The target is a FlgN family protein from Bacillota.

Target sequence: MTVNDLAACLRQEIELAAGIVHTLDEQQQALLRLDLAGLEASVPALEKLTDELRQAEERREATARALAEEHELDGTTPLRELLAVLPAPVGRELEQAGRRLGSLIEEIRHRNHANYVLMLNAARFNRAILQFVAGTTATYAPDGVRGEAGEARSLILNKEA

Starting binder: SEEEAFEEAWRRFVDRNPEYRDDPFMRKMFRLFHEDPERYFRVMAHFGQGLSPERARELLESL

In silico complex, binder last:
């Protein structure tokens, strides 16, 4: 029962992690295409998947604690040590599931890093845009570029009255 | 023309920010800003991360 519950938790975490990898890939493609609709869809999808993964991890930890106590181990026994006291076929299957989950989390880390680099570059670029608009408004008379001047006029404070 | 206005704005931007001169992605972002600033800022708001580095580390440590 409890061993089967632990296996089910790991399988669910693997599925959720794989879903996150897929959604991060879709998000990166939307970022590179500047696809607003795709970006807007990816945010709630990622939020849901990451929240579900957190819940599955919490359930796995509770299940692992119960299993450790069942084997007369301390409830804080690390997962690897707990799996080692199980019958070898079952312990090996669960160890392999844990390694697969770890591999997926590493893949998530790699994709998150790529997106983080894009975010840093975008933030730097956005600052350059704002400085460019501020400089343009200060250089030119305010009578010419109303769309861009409207936003820059707020920043420059050129007689807002 | 609209394309001529973009090319002039891009040239002026690159004159002040020469690191972007040969960057096709940033030129594409600049075009989005030039043509539709509201959409540009909405796209910028979505540059983010799914699973935080801290959460990923915690999950790996739990295995």
């Amino acid at each position: 029962m409890t061993v089967n519950d632990l296996a089910a938790c790991l399988r669910q975490e693997i599925e959720l992690a794989a879903g996150i990898v897929h959604t991060l890939d879709e998000q990166q493609q939307a970022l590179l295409r500047l696809d607003l609709a795709g970006l807007e869809a990816s945010v709630p999808a990622l939020e849901k998947l990451t929240d579900e993964l957190r819940q599955a991890e919490e359930r796995r930890e509770a299940t692992a604690r119960a299993l450790a106590e069942e084997h007369e181990l301390d409830g804080t026994t690390p997962l690897r040590e707990l799996l080692a006291v199980l019958p070898a076929p079952v312990g090996r299957e669960l160890e392999q599931a844990g390694r697969r989950l770890g591999s997926l989390i590493e893949e998530i880390r790699h994709r998150n890093h790529a997106n983080y680099v894009l975010m840093l570059n975008a933030a730097r670029f956005n600052r350059a845009i704002l400085q460019f608009v501020a400089g343009t408004t200060a250089t030119y008379a305010p009578d010419g570029v109303r769309g861009e001047a409207g936003e820059a006029r707020s920043l420059i404070l050129n007689k807002e009255a | 023309s609209e394309e001529e206005a973009f090319e002039e704005a891009w040239r002026r931007f690159v004159d002040r920010n020469p690191e972007y001169r040969d960057d096709p992605f940033m030129r594409k972002m600049f075009r989005l800003f030039h043509e539709d600033p509201e959409r540009y800022f909405r796209v910028m708001a979505h540059f983010g991360q799914g699973l935080s580095p801290e959460r990923a580390r915690e999950l790996l440590e739990s295995l």

Every structure here, and every gain, loss or tie, is a computational estimate rather than a measurement.

Problem: Binder Met26 touches target Asn121 and Phe125, while His46 meets target Leu39, Glu40 and Val43. Is M26F/H46L an upgrade or a downgrade?

Solution: A predicted upgrade, and the variant becomes the parent sequence. Phe26 adds target Ala122, and Leu46 trades target Val43 for Leu36. Either edit may improve nonpolar packing.

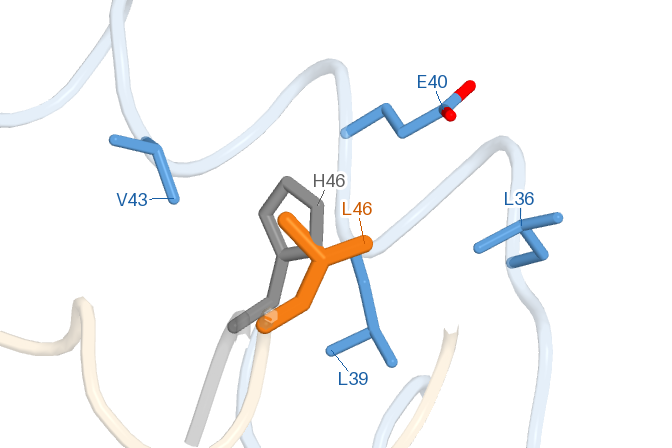
H46L, old side chain gray and new orange, with target Leu36, Leu39, Glu40 and Val43 in blue. These views use one predicted model apiece and draw its polar contacts as dashes; the text counts only contacts that most of the models share.

Problem: Binder Ala9 grazes target Phe132, and terminal Leu63 contacts target Leu101 and Ile105. Imagine the parent sequence with A9R/L63Q. How does affinity compare?

Solution: Predicted affinity is comparable, so the parent sequence stays. The binder shifts, Gln63 meets target Arg109, and Arg9 remains peripheral, suggesting neither position is essential.

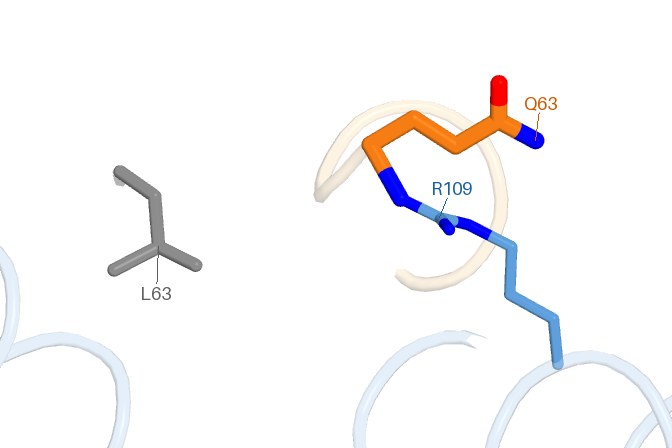
L63Q beside target Arg109, with the old binder overlaid on the new pose.

Problem: In helix 3, binder Leu46 touches target Leu36, Leu39 and Glu40, and Leu51 contacts target Asn112. Does L46D/L51F retain less affinity?

Solution: Yes, it is predicted to retain less, and is dropped. In an altered pose, Phe51 gains target Ile20, Thr50, Leu53 and Ile108, but Asp46 touches only target Val43. A carboxylate probably suits the leucines and acidic Glu40 poorly.

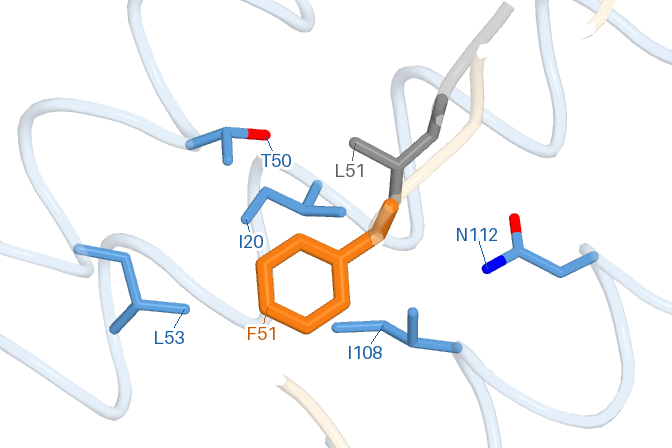
L51F among target Ile20, Thr50, Leu53, Ile108 and Asn112.

Problem: Binder Ala9 skims target Phe132, and Glu38 has no lasting partner. Would A9V/E38R bind better or worse?

Solution: Neither, by prediction, and it is not kept. Val9 rests on target Phe132 and Arg38 reaches target Glu160, but these contacts apparently add little.

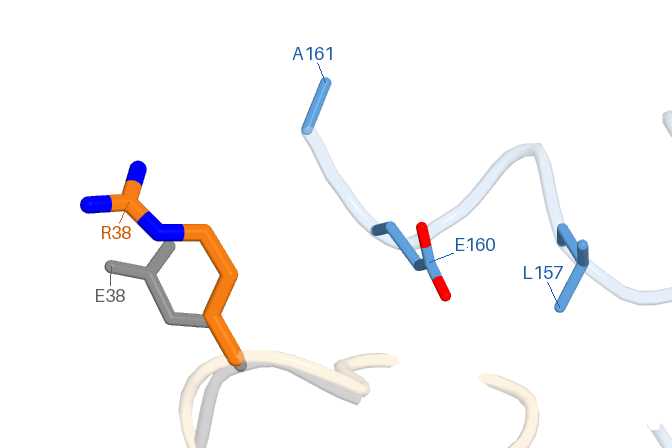
E38R near target Leu157, Glu160 and Ala161.

Problem: Binder Phe26 contacts target Asn121, Ala122 and Phe125. Binder Tyr40 touches target Phe125 and Ile129 and hydrogen-bonds to Asn126. Is F26K/Y40W favourable or unfavourable?

Solution: It looks neutral in the model, so the parent sequence stands. The binder moves and Lys26 keeps only target Phe125. Trp40 meets target Leu36 and Ile129 and preserves the hydrogen bond, perhaps compensating.

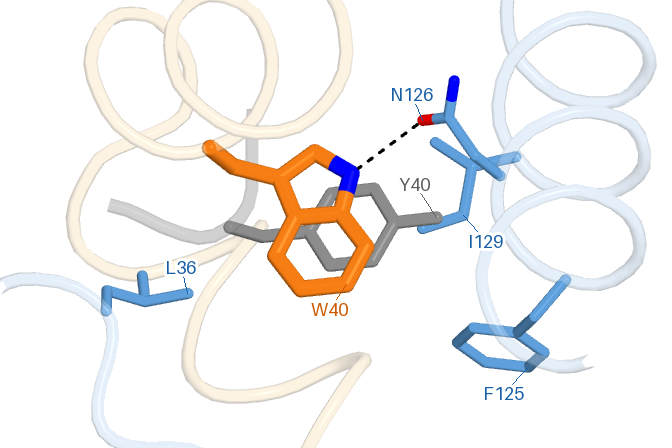
Y40W with target Leu36, Phe125, Asn126 and Ile129.

Problem: Binder Glu38 lacks a stable contact, and Ser62 touches target Glu57. If you introduce E38R/S62E, does binding go down?

Solution: No, predicted binding holds steady, and neither edit is kept. Arg38 finds no partner. Glu62 forms a salt bridge with target Arg54, possibly offset by repulsion from Glu57.

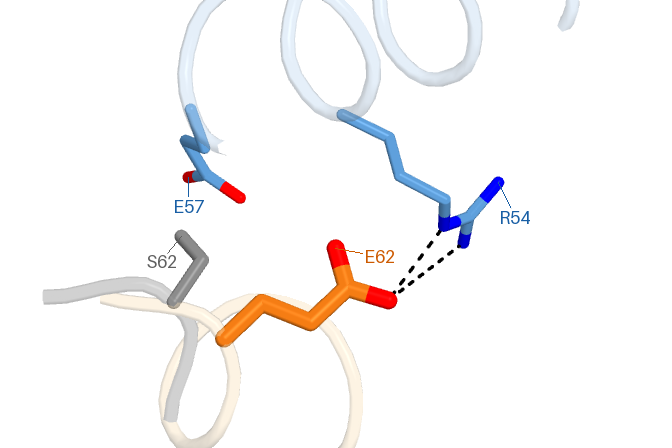
S62E beside target Arg54 and Glu57.

Problem: Binder Lys28 hydrogen-bonds to the target's Leu32 backbone and touches Leu34. Binder Arg42 contacts target Leu36 and pairs with Glu40. Is K28I/R42H an upgrade or a downgrade?

Solution: A predicted downgrade, so it is discarded. The binder shifts, Ile28 keeps only target Leu34, and His42 just brushes Glu40. Losing the hydrogen bond and salt bridge together may be the cost.

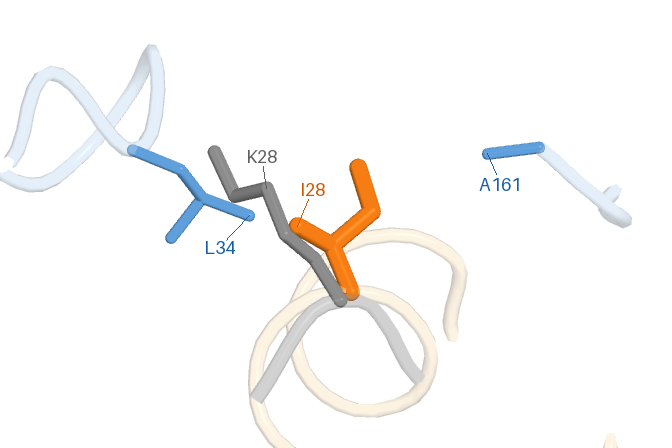
K28I near target Leu34 and Ala161, with the old binder overlaid on the new pose.

Problem: Binder Phe47 touches target Leu31, Leu34, Met119 and Ala122, while Leu59 in helix 4 meets target Leu53, Ile105 and Ile108. How would affinity compare with F47M/L59A?

Solution: Predicted affinity is higher, making this the parent sequence. Met47 keeps those partners except Leu34. Ala59 touches target Tyr116 and makes a backbone hydrogen bond to His113, while binder Leu51 settles against target Tyr116, Met119 and Leu120. The slimmer side chains may permit this new seating.

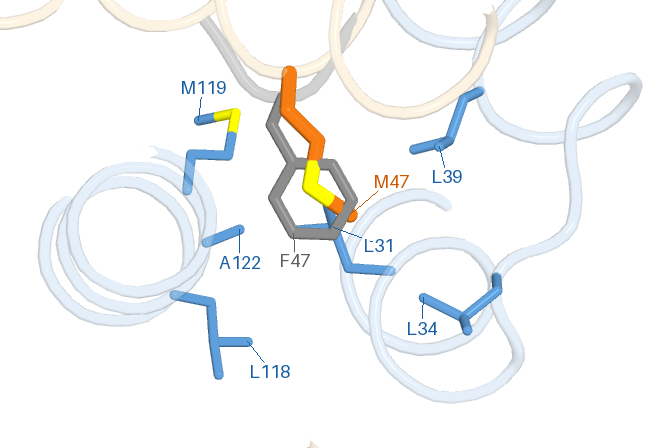
F47M among target Leu31, Leu34, Met119 and Ala122.

Problem: Binder Phe13 in helix 1 lies against target Phe125, Ala128, Ile129 and Phe132, and Phe26 against target Asn121 and Phe125. Does F13L/F26W retain less affinity?

Solution: Yes, far less by prediction, so it is dropped. Leu13 loses target Ile129, Trp26 adds target Ala122, and binder Met29 and Tyr40 leave target Phe125. Shrinking one side chain while enlarging another probably upsets this aromatic cluster.

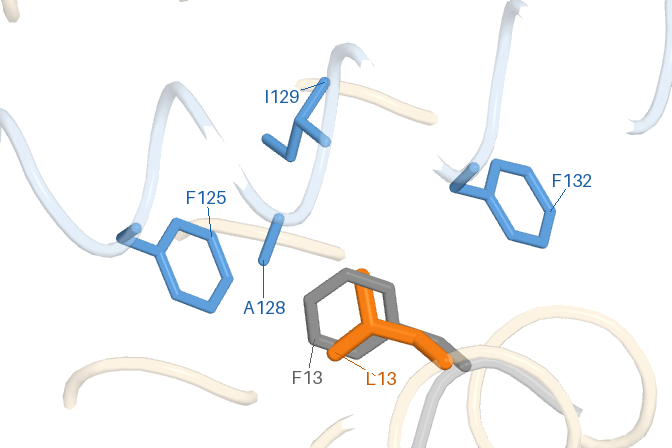
F13L against target Phe125, Ala128, Ile129 and Phe132.

Problem: Binder Lys28 hydrogen-bonds to the target's Leu32 backbone, and Tyr40 to target Asn126. Would K28P/Y40F bind better or worse?

Solution: Worse in the model, so the parent sequence stays. Phe40 still touches target Phe125 and Ile129 but lacks the bonding hydroxyl, and Pro28 only grazes target Leu34. Both lost bonds may matter, and proline may also strain helix 2.

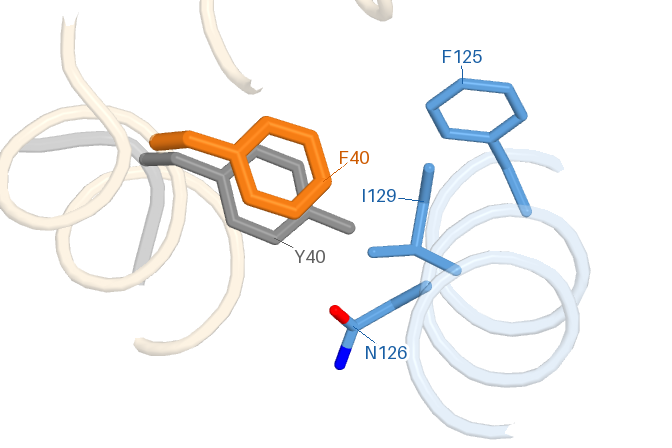
Y40F with target Phe125, Asn126 and Ile129.

Problem: Binder Phe25 contacts target Leu32 and Leu34, and Val43 touches target Leu36. Is F25Y/V43L favourable or unfavourable?

Solution: Favourable by prediction, and it becomes the parent sequence. Tyr25 adds packing with target Leu31 and a hydrogen bond to its backbone, while the longer Leu43 also reaches target Leu34. Either may tighten the fit on this leucine-rich patch.

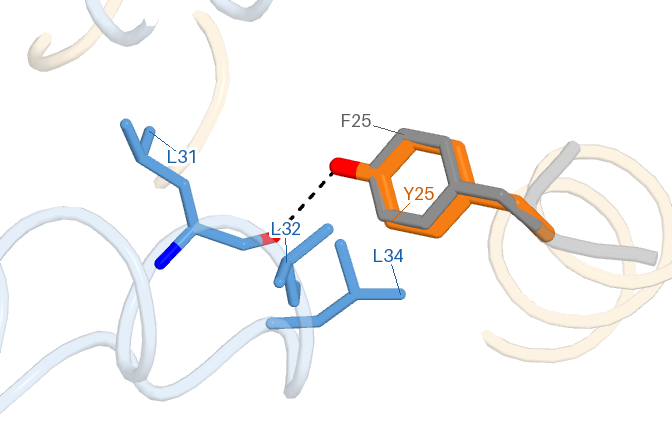
F25Y beside target Leu31, Leu32 and Leu34.

Problem: Binder Lys28 engages the target's Leu32 backbone and Leu34, and Leu43 covers target Leu34 and Leu36. If you introduce K28I/L43E, does binding go down?

Solution: Yes, predicted binding drops sharply, and the variant is discarded. The binder moves, Ile28 loses the hydrogen bond, and Glu43 keeps only target Leu36. Placing a charge against leucines is probably costly.

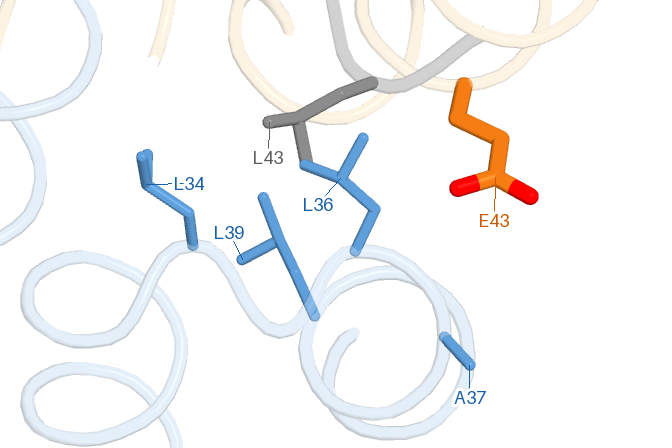
L43E near target Leu34, Leu36, Ala37 and Leu39.

Problem: Binder Met44 touches target Ala122 and Asn126, and Leu46 meets target Leu36, Leu39 and Glu40. Is M44H/L46V an upgrade or a downgrade?

Solution: Neither; it is a predicted sideways move and is not adopted. His44 keeps both partners and Val46 loses only Leu36, so enough packing seems to survive.

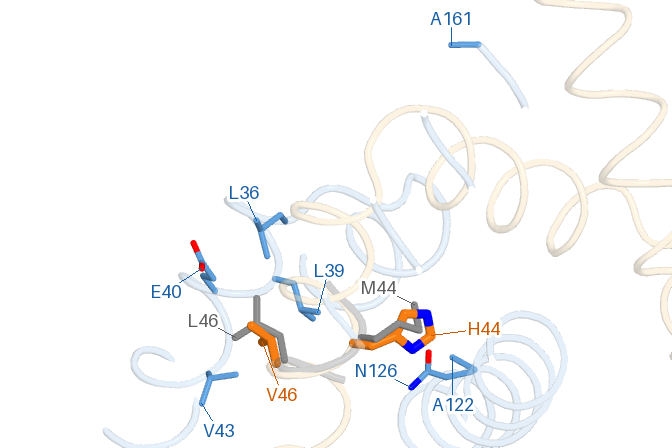
M44H/L46V with target Leu36, Leu39, Glu40, Ala122 and Asn126.

Problem: Binder Arg16 brushes target Gln131, Phe132 and Gly135, and Arg42 now touches only target Leu36. Imagine R16E/R42H. How does affinity compare?

Solution: Computed affinity is roughly unchanged, and the parent sequence stays. Glu16 rests on target Phe132 and His42 keeps Leu36. Neither arginine has a salt bridge to lose, which may explain the tolerance.

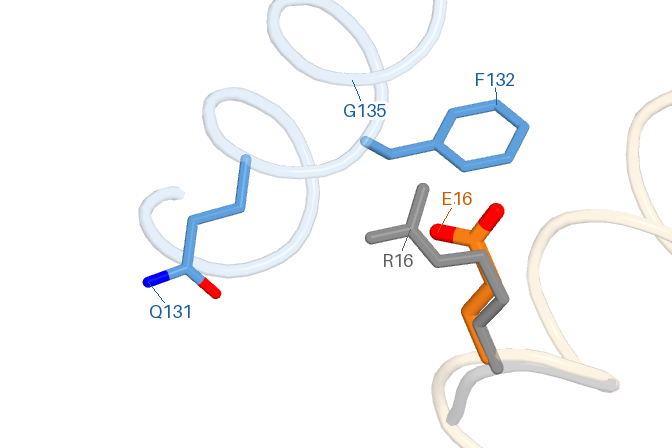
R16E near target Gln131, Phe132 and Gly135.

Problem: Binder Tyr40 engages target Phe125, Asn126 and Ile129. Binder Arg55 hydrogen-bonds to target Gln27 and Asn112 and lies along Tyr116 and Met119. Does Y40A/R55E retain less affinity?

Solution: Yes, it is expected to retain far less, and is dropped. The pose changes and neither new residue holds a contact. Alanine is probably too short, and glutamate cannot replace arginine as a hydrogen-bond donor.

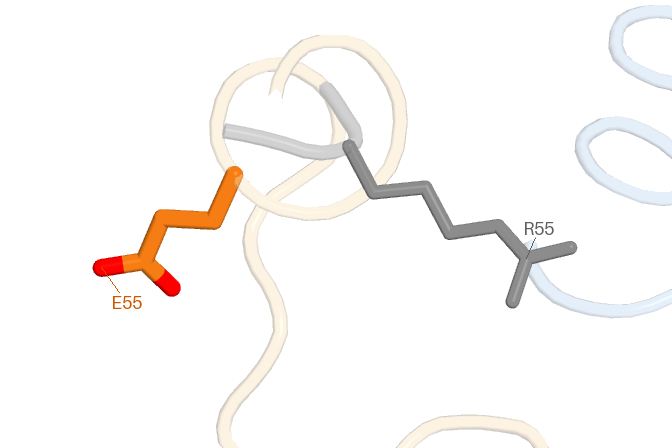
R55E, with the old binder overlaid on the new pose and no target residue close enough to draw.

Problem: Binder Arg42 leans on target Leu36, while Leu63 now has no regular partner. Would R42M/L63H bind better or worse?

Solution: About the same by prediction, so it is not kept. Met42 retains target Leu36 and His63 stays free, suggesting that position 42 needs no charge in this pose.

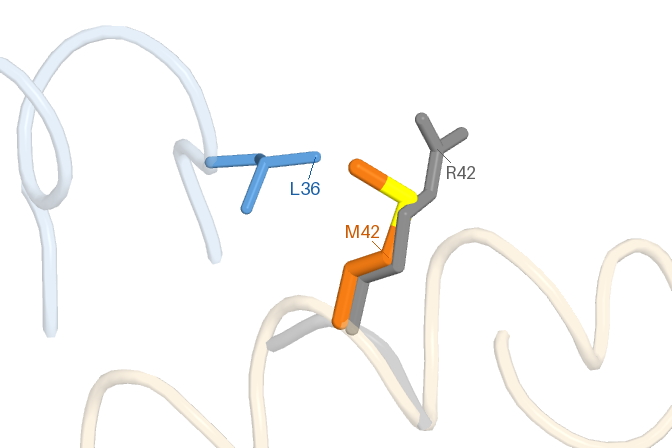
R42M beside target Leu36.

Problem: Binder Gly50 skims target Tyr116 and Met119, and Ala59 contacts target His113 and Tyr116. Is G50A/A59S favourable or unfavourable?

Solution: Neither; the model finds it neutral, and the parent sequence stands. Ala50 meets target Met119, while Ser59 hydrogen-bonds to target His113 and keeps Tyr116. Such small additions appear to fit without benefit.

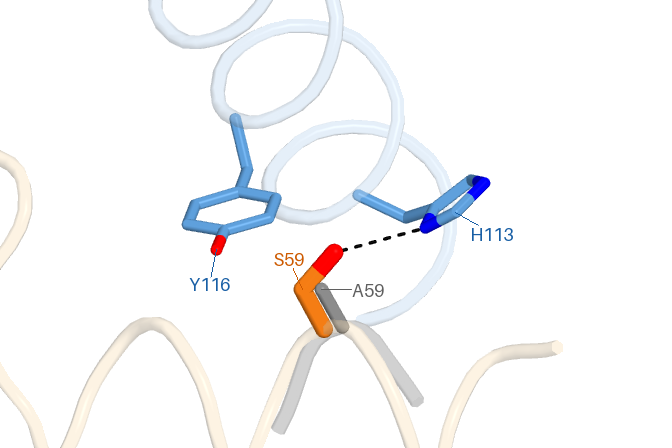
A59S with target His113 and Tyr116.

Problem: Binder Tyr25 hydrogen-bonds to the target's Leu31 backbone, and Glu58 to target Asn112. If you introduce Y25W/E58Q, does binding go down?

Solution: No, modelled binding holds steady, and the edits are left out. Trp25 preserves the backbone bond and reaches target Leu118 and Ala122, while Gln58 only grazes Asn112. Gain and loss may cancel.

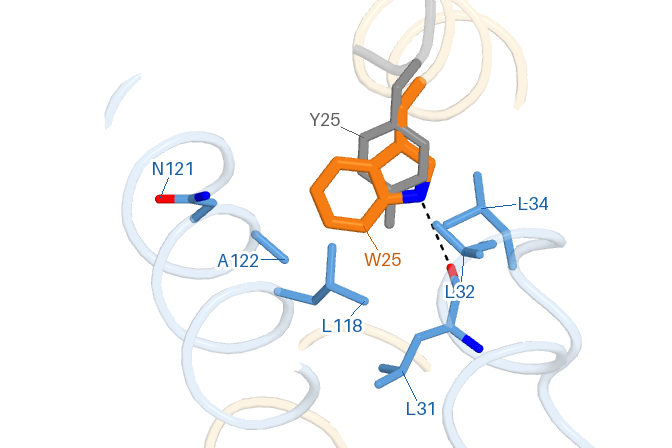
Y25W among target Leu31, Leu32, Leu34, Leu118 and Ala122.

The best design carries F25Y/M26F/V43L/H46L/F47M/L59A and is predicted to bind far better than the start, with a confidently modelled interface.

Final binder: SEEEAFEEAWRRFVDRNPEYRDDPYFRKMFRLFHEDPERYFRLMALMGQGLSPERAREALESL

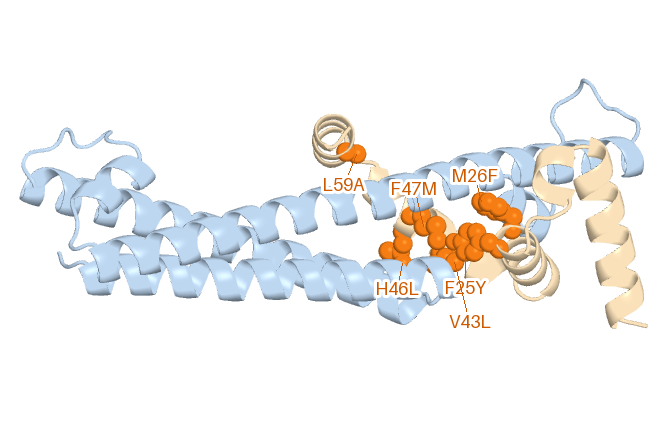
The final complex, target pale blue and binder pale orange, with side chains that differ from the start as orange spheres.

Against this target, the predictions favour broad nonpolar packing supported by hydrogen bonds, though paired edits leave individual contributions uncertain. Binder phenylalanines 13, 26, 30 and 33 cover the target helix bearing Phe125, Ile129 and Phe132, and binder position 40 suits an aromatic that can hydrogen-bond to target Asn126. The target's leucine-rich stretch from Leu31 to Leu39 suits nonpolar side chains at binder positions 43, 46 and 47, with an aromatic donor at 25 and lysine at 28 reaching its backbone. Around target Tyr116, the favoured arrangement uses binder Leu51, Arg55 and a small residue at 59.

The predictions disfavour variants that put acids at binder positions 43, 46 or 55, put proline or isoleucine at 28, remove the hydrogen bond at 40, or shrink 13 while enlarging 26.